Side-chain requirements for a minibinder against a PTS subunit IIA

A helical surface that mixes nonpolar side chains with charged and polar ones poses a double problem: a binder must cover the former without depriving the latter of hydrogen-bonding partners. Such a surface, on the PTS lactose/cellobiose transporter subunit IIA from Coriobacteriales, was the target of an 88-residue minibinder. All structures and changes in binding were predicted by computer, and none was measured experimentally.

Target sequence: MDEDEISAVAMKVILNAGDARNCLDEATAKLEAFDFDGVEKALEEADQKILLAHNAQTGMIQRQAAGEKFEYSLLLVHAQDTLMTIDAELHLFKRLVPVFKALKAQN

Starting binder: DDDDDDDDDDDRILRALSSSLVDVIALALFRAIRSFILYIQQIIKDIKDDDDDDDDDEEEEEEVEELENIINALQIIQLIIDNYAYYN

Predicted structure:
């Protein structure tokens, strides 16, 4: 893989992961209003963006594992860390939604 | 008088956070493996840059190929970690 191809994948990962984080900001605003249907919709949009970023990363790693030579860049390292961090944030958010639903139902 | 309502809510939150611990561990392992790959790539660069003895070119190529095979195996492990984290 040449440098331009790696940078294009890294940017695709960064941009889609960033879009997912914007969806999480929207989900947070919906949760503050106790709009759980709005939370679910925002999280589904975040899932779609994470899927695009994940597929780009997985496709690149698969080519590298098959023997295509590559060189890490700071952009690629940042892209991988950003995706996995935002994906972890998404998973935690999803697990907390039922807790907040239960707490709201007690009141 | 035993007030357990606060304890139950804390348990729910702690269980949710504990269930996300897998994602934190997966990220740490993915980053550790990436650091090993970078280290091995630097060894490969050092072998190629410190070529003062042309008589050993075939032995150097075998060493580089072995190191590249190790990188590829590490990347397969990264794929496993990445898929486990994404789907859990």
């Amino acid at each position: 893989m040449d440098e331009d191809e790696i940078s294009a994948v890294a940017m695709k990962v960064i941009l889609n992961a960033g879009d997912a984080r914007n969806c999480l900001d929207e989900a947070t605003a919906k949760l503050e209003a106790f709009d759980f249907d709005g939370v679910e919709k925002a999280l589904e949009e975040a899932d779609q963006k994470i899927l695009l970023a994940h597929n780009a990363q997985t496709g690149m790693i698969q080519r590298q594992a098959a023997g295509e030579k590559f060189e890490y860049s700071l952009l690629l390292v940042h892209a991988q860390d950003t995706l996995m961090t935002i994906d972890a944030e998404l998973h935690l958010f999803k697990r907390l939604v039922p807790v907040f639903k239960a707490l709201k139902a007690q009141n | 008088d035993d007030d357990d309502d606060d304890d139950d809510d804390d348990d729910r939150i702690l269980r949710a956070l504990s269930s996300s611990l897998v994602d934190v561990i997966a990220l740490a392992l993915f980053r550790a493996i990436r650091s090993f790959i970078l280290y091995i790539q630097q060894i490969i660069k050092d072998i190629k840059d410190d070529d003062d003895d042309d008589d050993d070119d075939e032995e150097e190529e075998e060493e580089v190929e072995e190191l590249e095979n190790i990188i590829n195996a590490l990347q397969i492990i990264q794929l496993i970690i990445d898929n486990y984290a994404y789907y859990n």

In each round, mutations were applied to the best binder so far, termed the current lead.

Round 1. Ile13 was changed to Leu and Gln75 to Phe. Ile13 had grazed target Val99, while Gln75 had hydrogen-bonded to target Gln64 and Ala65 and rested against Phe70. This form was predicted to grip the target far more tightly and became the current lead. Leu13 made only marginal contact, whereas Phe75 covered the same three residues as glutamine, suggesting that nonpolar burial could outweigh the lost hydrogen bonds.

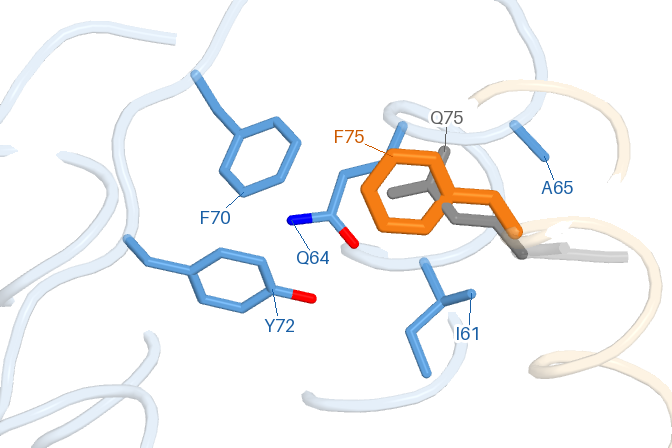
Gln75 to Phe, with the old side chain gray, the new one orange, and target residues including Gln64, Ala65 and Phe70 blue. Dashes in these pictures mark polar contacts in a single prediction; the text follows the consensus of the predictions, so the two can differ.

Round 2. Phe30 was changed to Met and Ala85 to Asp. Phe30 had lain against target Ile61, Gln80 and Met84, and Ala85 near Met84, Asp87 and His91. Predicted binding was severely impaired. No reliable complex emerged, leaving ring loss and repulsion from target Asp87 as conjectures.

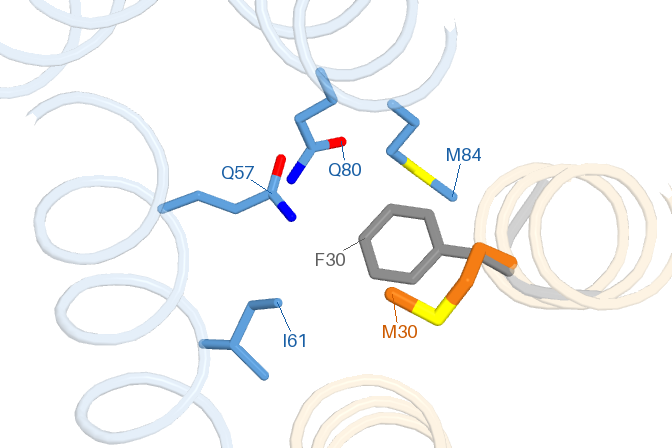
Phe30 to Met, with target Gln57, Ile61, Gln80 and Met84.

Round 3. The mutations were Asp9 to Asn, Arg12 to Lys, Phe30 to Tyr and Tyr86 to Trp. On the target, Asp9 had contacted Gln106, Arg12 Pro98 and Val99, Phe30 the Met84 patch, and Tyr86 Ile50, Leu51, His54 and His91. The modelled complex appeared far less stable than the current lead. Its geometry was too uncertain to implicate any one mutation.

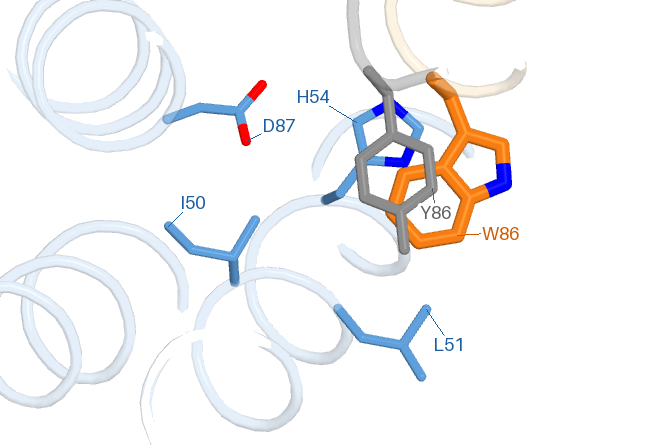
Tyr86 to Trp, with target Ile50, Leu51, His54 and Asp87.

Round 4. Asp11 was changed to Gly, Ser19 to Lys, Phe75 to Gln and Ala85 to His. Asp11 had lacked a steady partner, Ser19 had hydrogen-bonded to target Arg95, Phe75 had covered target Gln64, Ala65 and Phe70, and Ala85 had made little contact. This form was predicted to grip far less tightly. Lys19 lay against target Arg95 without the hydrogen bond, His85 met Ala88, and Gln75 missed Phe70. Either loss may have contributed.

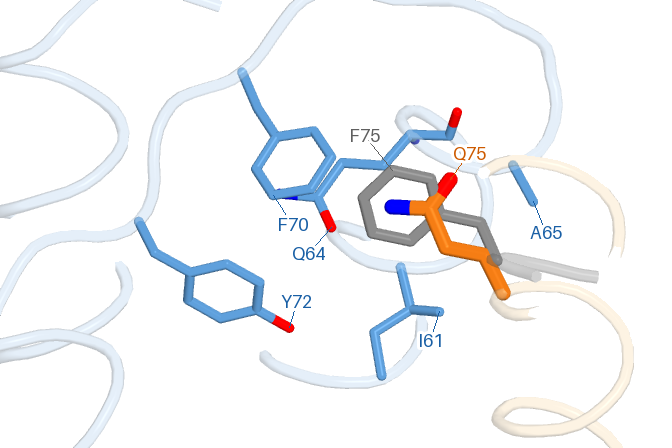
Phe75 to Gln, with target Gln64, Ala65 and Phe70.

Round 5. Ala85, which had only brushed target Met84, Asp87 and His91, was changed to His alone. Predicted binding was improved, and the mutation was kept. Histidine pressed against target Met84 and Asp87 and hydrogen-bonded to the Met84 backbone, probably bridging a gap that a methyl group could not span.

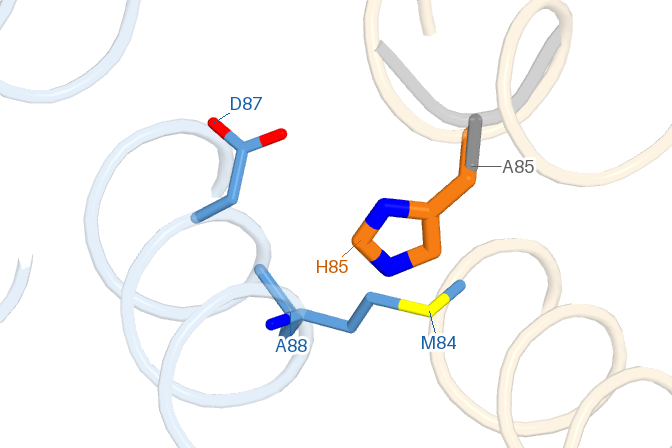
Ala85 to His, with target Met84, Asp87 and Ala88.

Round 6. Asp9 was changed to Pro and Arg12 to Leu. They had, respectively, hydrogen-bonded to target Gln106 and touched Val99. The modelled complex appeared more stable than the current lead and replaced it. Pro9 met target Ala102, Leu103 and Gln106, Leu12 covered Pro98 and Val99, and binder Leu13 settled onto Val99. This largely nonpolar stretch plausibly preferred hydrocarbon to charge.

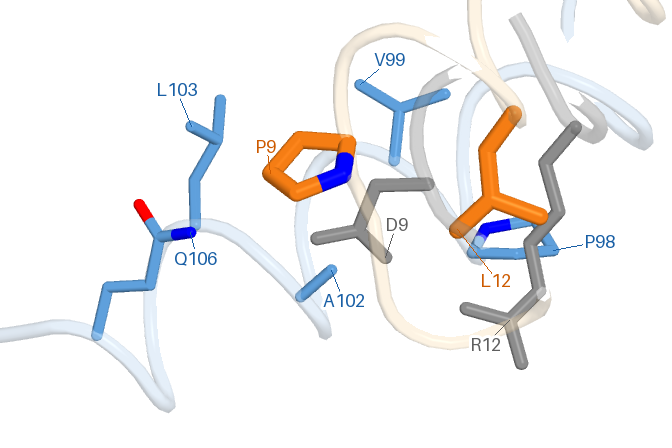
Asp9 to Pro and Arg12 to Leu, with target Pro98, Val99, Ala102 and Leu103.

Round 7. The mutations were Ile37 to Phe, Leu79 to Phe, His85 to Val and Tyr86 to Trp. On the target, Ile37 had grazed Tyr72, Leu79 had contacted Ile61 and Gln62, His85 Met84 and Asp87, and Tyr86 Ile50, His54 and His91. This form was predicted to grip far less tightly. It could not be placed reliably, so crowding by three larger side chains remained only a possibility.

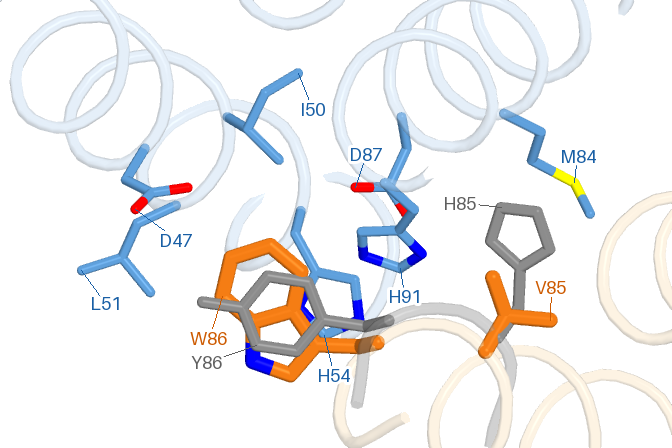
Tyr86 to Trp and His85 to Val, with target Ile50, His54, Met84 and Asp87.

Round 8. Glu68, which had formed a salt bridge with target Lys69, was changed to Asp. Predicted binding was preserved, and the current lead stood. The shorter side chain kept the bridge, suggesting that its length mattered little.

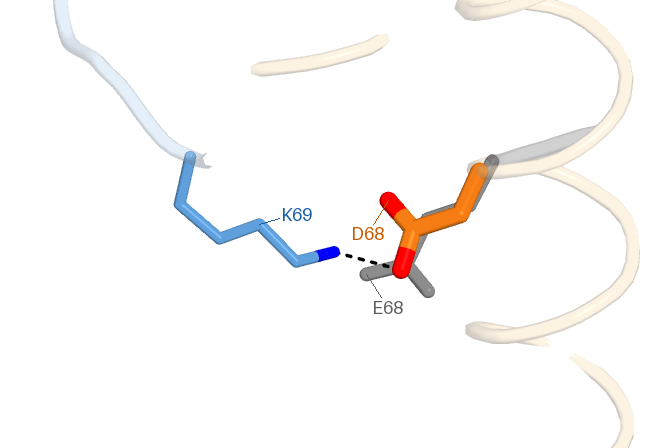
Glu68 to Asp, with target Lys69.

Round 9. Phe75, seated on target Gln64, Ala65 and Phe70, was changed to Gln alone. The modelled complex appeared far less stable than the current lead. Glutamine hydrogen-bonded to target Gln64 and the Ala65 backbone but missed Phe70. Those bonds apparently could not replace the ring's packing, which pointed to Phe75 as the main source of the gain in round 1.

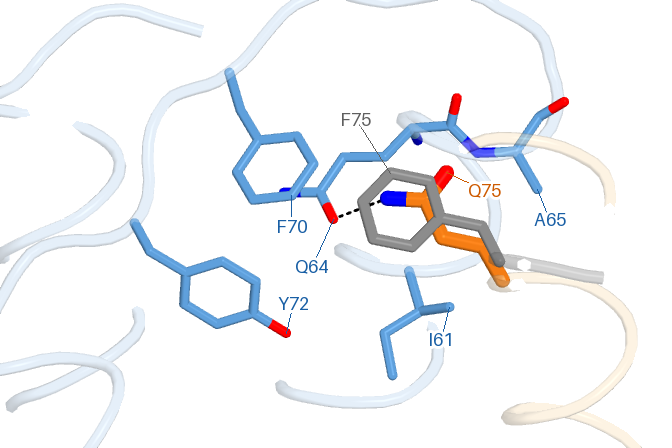
Phe75 to Gln, with target Ile61, Gln64, Ala65 and Phe70.

Round 10. Phe75, on that same patch, was changed to Tyr. The tyrosine form was predicted to grip less tightly. It retained target Gln64 and Ala65 but not Phe70, perhaps because accommodating the hydroxyl shifted the ring.

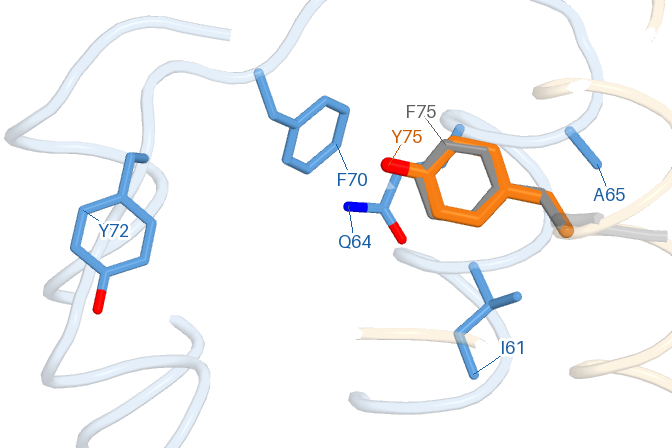
Phe75 to Tyr, with target Gln64, Ala65 and Phe70.

Round 11. Asp7 was changed to Glu, Leu12 to Phe, Phe75 to Leu and Tyr86 to Val. On the target, Asp7 had grazed Ala102, Leu12 had covered Pro98 and Val99, Phe75 the Ala65 patch, and Tyr86 Ile50 and His54. Predicted binding was severely impaired. Glu7 had no steady partner, Phe12 and Leu75 extended their contacts, and Val86 scarcely reached target His54. Lost packing at binder position 86 was one plausible cause.

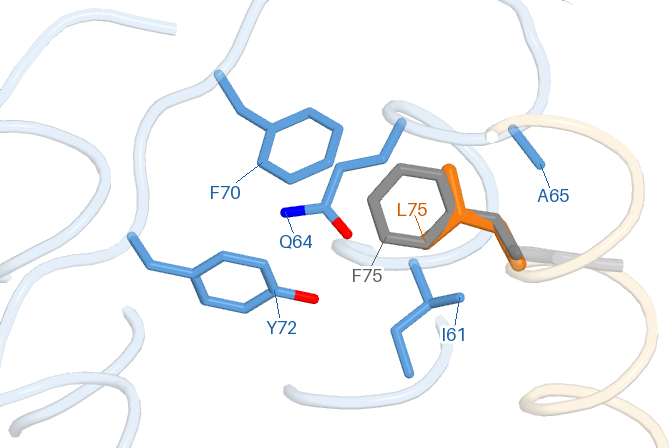
Phe75 to Leu, with target Ile61, Gln64, Ala65 and Phe70.

Round 12. Asp10, which had no lasting contact, was changed to Val, and Glu68, paired with target Lys69, to Asp. The modelled complex appeared about as stable as the current lead, which was retained. Val10 found no partner and Asp68 kept the salt bridge, consistent with an essentially unchanged interface.

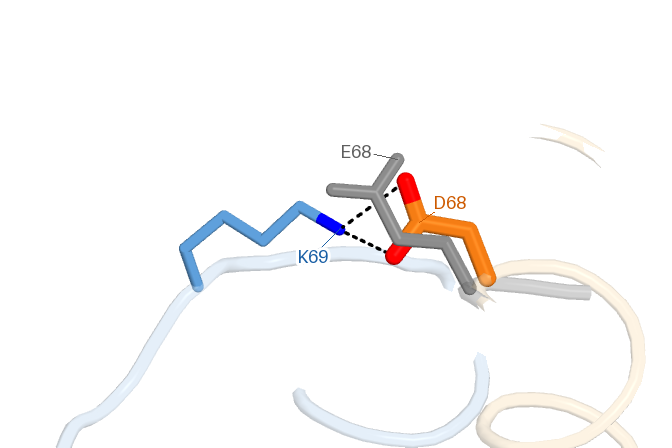
Glu68 to Asp, beside target Lys69.

Round 13. Phe30, lodged against target Ile61, Gln80 and Met84, was changed to Trp. This form was predicted to grip far less tightly. The indole also reached target Gln57, but binder Asp23 and Tyr86 each lost an interaction with target His91. The larger ring may have disturbed the seating of both binder helices.

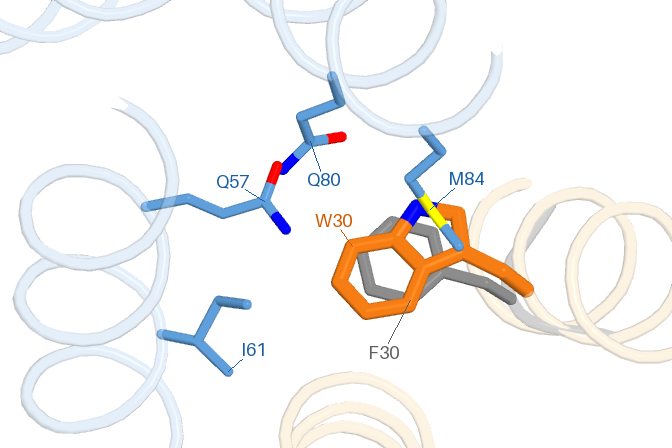
Phe30 to Trp, with target Gln57, Ile61, Gln80 and Met84.

Round 14. Ser20 was changed to Gly and Arg34 to Phe. Ser20 had skimmed target Leu92, whereas Arg34 had touched Tyr72, hydrogen-bonded to Gln80 and the Val77 backbone, and paired with Asp81. Predicted binding was severely impaired. Phe34 retained only packing against target Val77. Loss of the polar network was the likely cause, although glycine could also have weakened the helix.

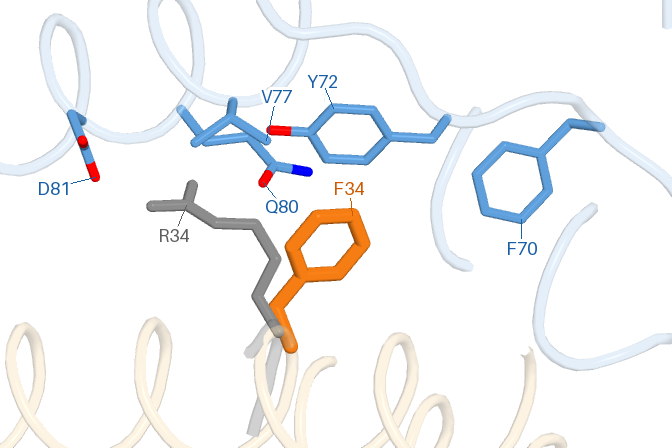
Arg34 to Phe, with target Tyr72, Val77, Gln80 and Asp81.

Round 15. Arg31 was changed to Phe and Asp82 to Pro. Arg31 had formed a salt bridge with target Asp81, and Asp82 had hydrogen-bonded to target Gln57 and Thr58. The modelled complex appeared far less stable than the current lead. No dependable arrangement was found, but removing a charge pair and placing proline within a helix were both plausible liabilities.

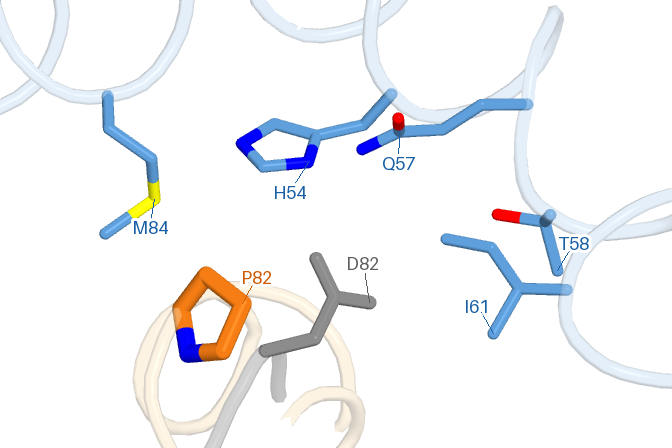
Asp82 to Pro, with target His54, Gln57, Thr58 and Ile61.

Round 16. The mutations were Phe30 to Tyr, Arg34 to Leu, Tyr86 to Leu and Asn88 to Gln. Their target partners had included Ile61 and Met84, Gln80 and Asp81, Ile50 and His91, and Arg95, respectively. This form was predicted to grip far less tightly. On the target, Tyr30 hydrogen-bonded to Gln57 but left Ile61 and Gln80, Leu34 touched only Tyr72 and Val77, Leu86 met Leu51 and His54, and Gln88 bonded to His91. The new interactions apparently did not offset those lost.

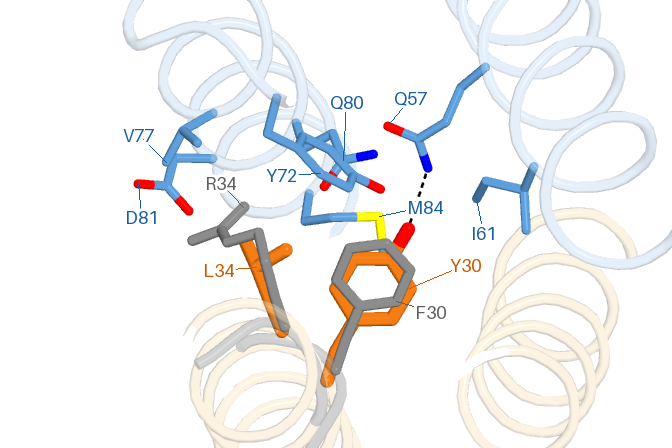
Phe30 to Tyr and Arg34 to Leu, with target Gln57, Ile61, Gln80, Asp81 and Met84.

Round 17. Leu27 was changed to Ile, Asn72 to Lys, Asp82 to Ser and Asn83 to Glu. On the target, Leu27 had touched Met84, Asn72 had skimmed the Ala65 region, and Asp82 had contacted Gln57, Thr58 and Ile61, while Asn83 had no steady partner. Predicted binding was improved, and all four were kept. Ile27 added target Thr85, Lys72 rested on Ala65 and Gly67, Ser82 hydrogen-bonded to Gln57, and Glu83 to His54. Broader coverage may have helped, though no mutation could be credited individually. Binder Phe75 also exchanged target Phe70 for Ile61, suggesting that the Phe70 contact itself was dispensable.

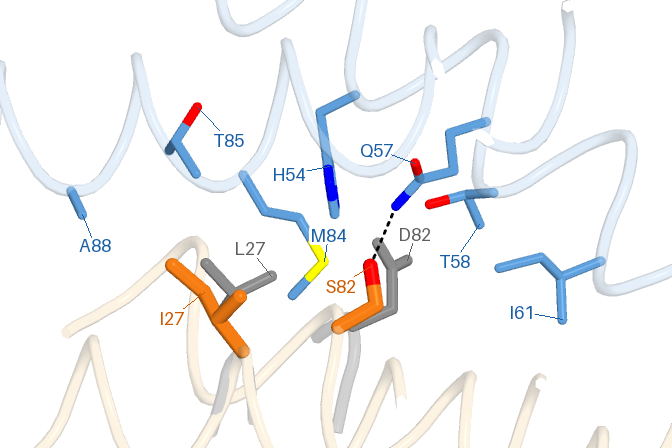
Asp82 to Ser and Leu27 to Ile, with target Gln57, Thr58, Met84 and Thr85.

Round 18. Pro9 was changed to Met and Phe30 to Asn. Pro9 had contacted target Ala102 and Leu103, and Phe30 target Ile61, Gln80 and Met84. The modelled complex appeared far less stable than the current lead. Met9 added target Val99, but Asn30 kept only Met84, probably leaving the ring's site underfilled.

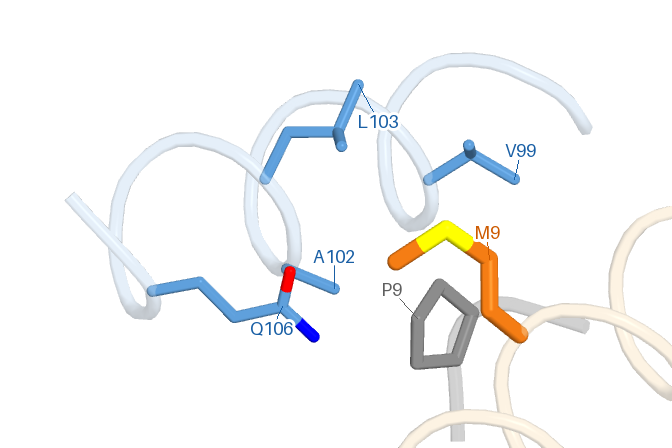
Pro9 to Met, with target Val99, Ala102, Leu103 and Gln106.

Round 19. Ser18, which had no persistent target contact, was changed to Ala. This form was predicted to grip about as tightly, and the current lead stood. Alanine likewise found no partner, as expected for a position outside the interface.

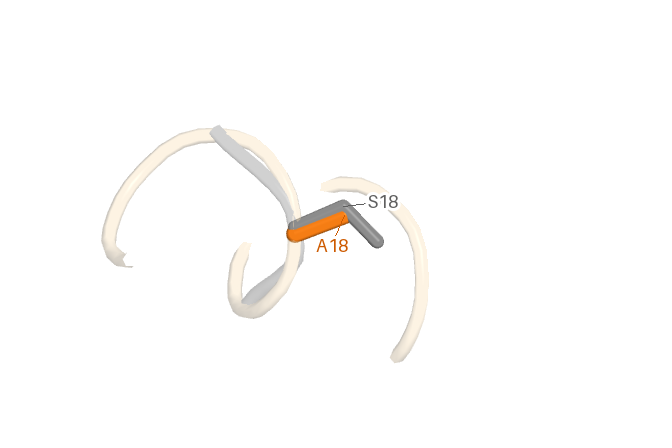
Ser18 to Ala, with no target residue near enough to be drawn.

The best design arose in round 17, retained the mutations of rounds 1, 5 and 6, and was predicted to bind far better than the starting binder.

Final binder: DDDDDDDDPDDLLLRALSSSLVDVIAIALFRAIRSFILYIQQIIKDIKDDDDDDDDDEEEEEEVEELENIIKALFIIQLIISEYHYYN

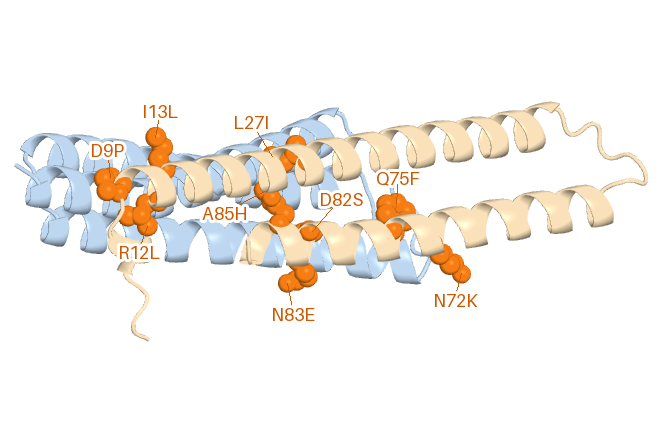
The final complex, with the target pale blue, the binder pale orange, and side chains differing from the start as orange spheres.

Overall, the predictions favored phenylalanine at binder positions 30 and 75, the first against target Ile61, Gln80 and Met84 and the second against Ile61, Gln64 and Ala65. They also favored nonpolar residues at positions 9 and 12, facing target Pro98 to Leu103, and histidine at 85, reaching the Met84 backbone. The best model kept Arg31 and Arg34 paired with target Asp81, Leu79 against Ile61 and Tyr86 over Ile50, Leu51 and His54, while polar residues at 23, 82 and 83 bonded to target His91, Gln57 and His54. Positions 10 and 18 tolerated the changes tried, and either acid served at 68. The predictions disfavored tryptophan at 30 and glutamine or tyrosine at 75. Less conclusively, since these came in combination, they argued against other replacements of Phe30, loss of Arg31, Arg34 or Tyr86, aspartate at 85, and proline at 82.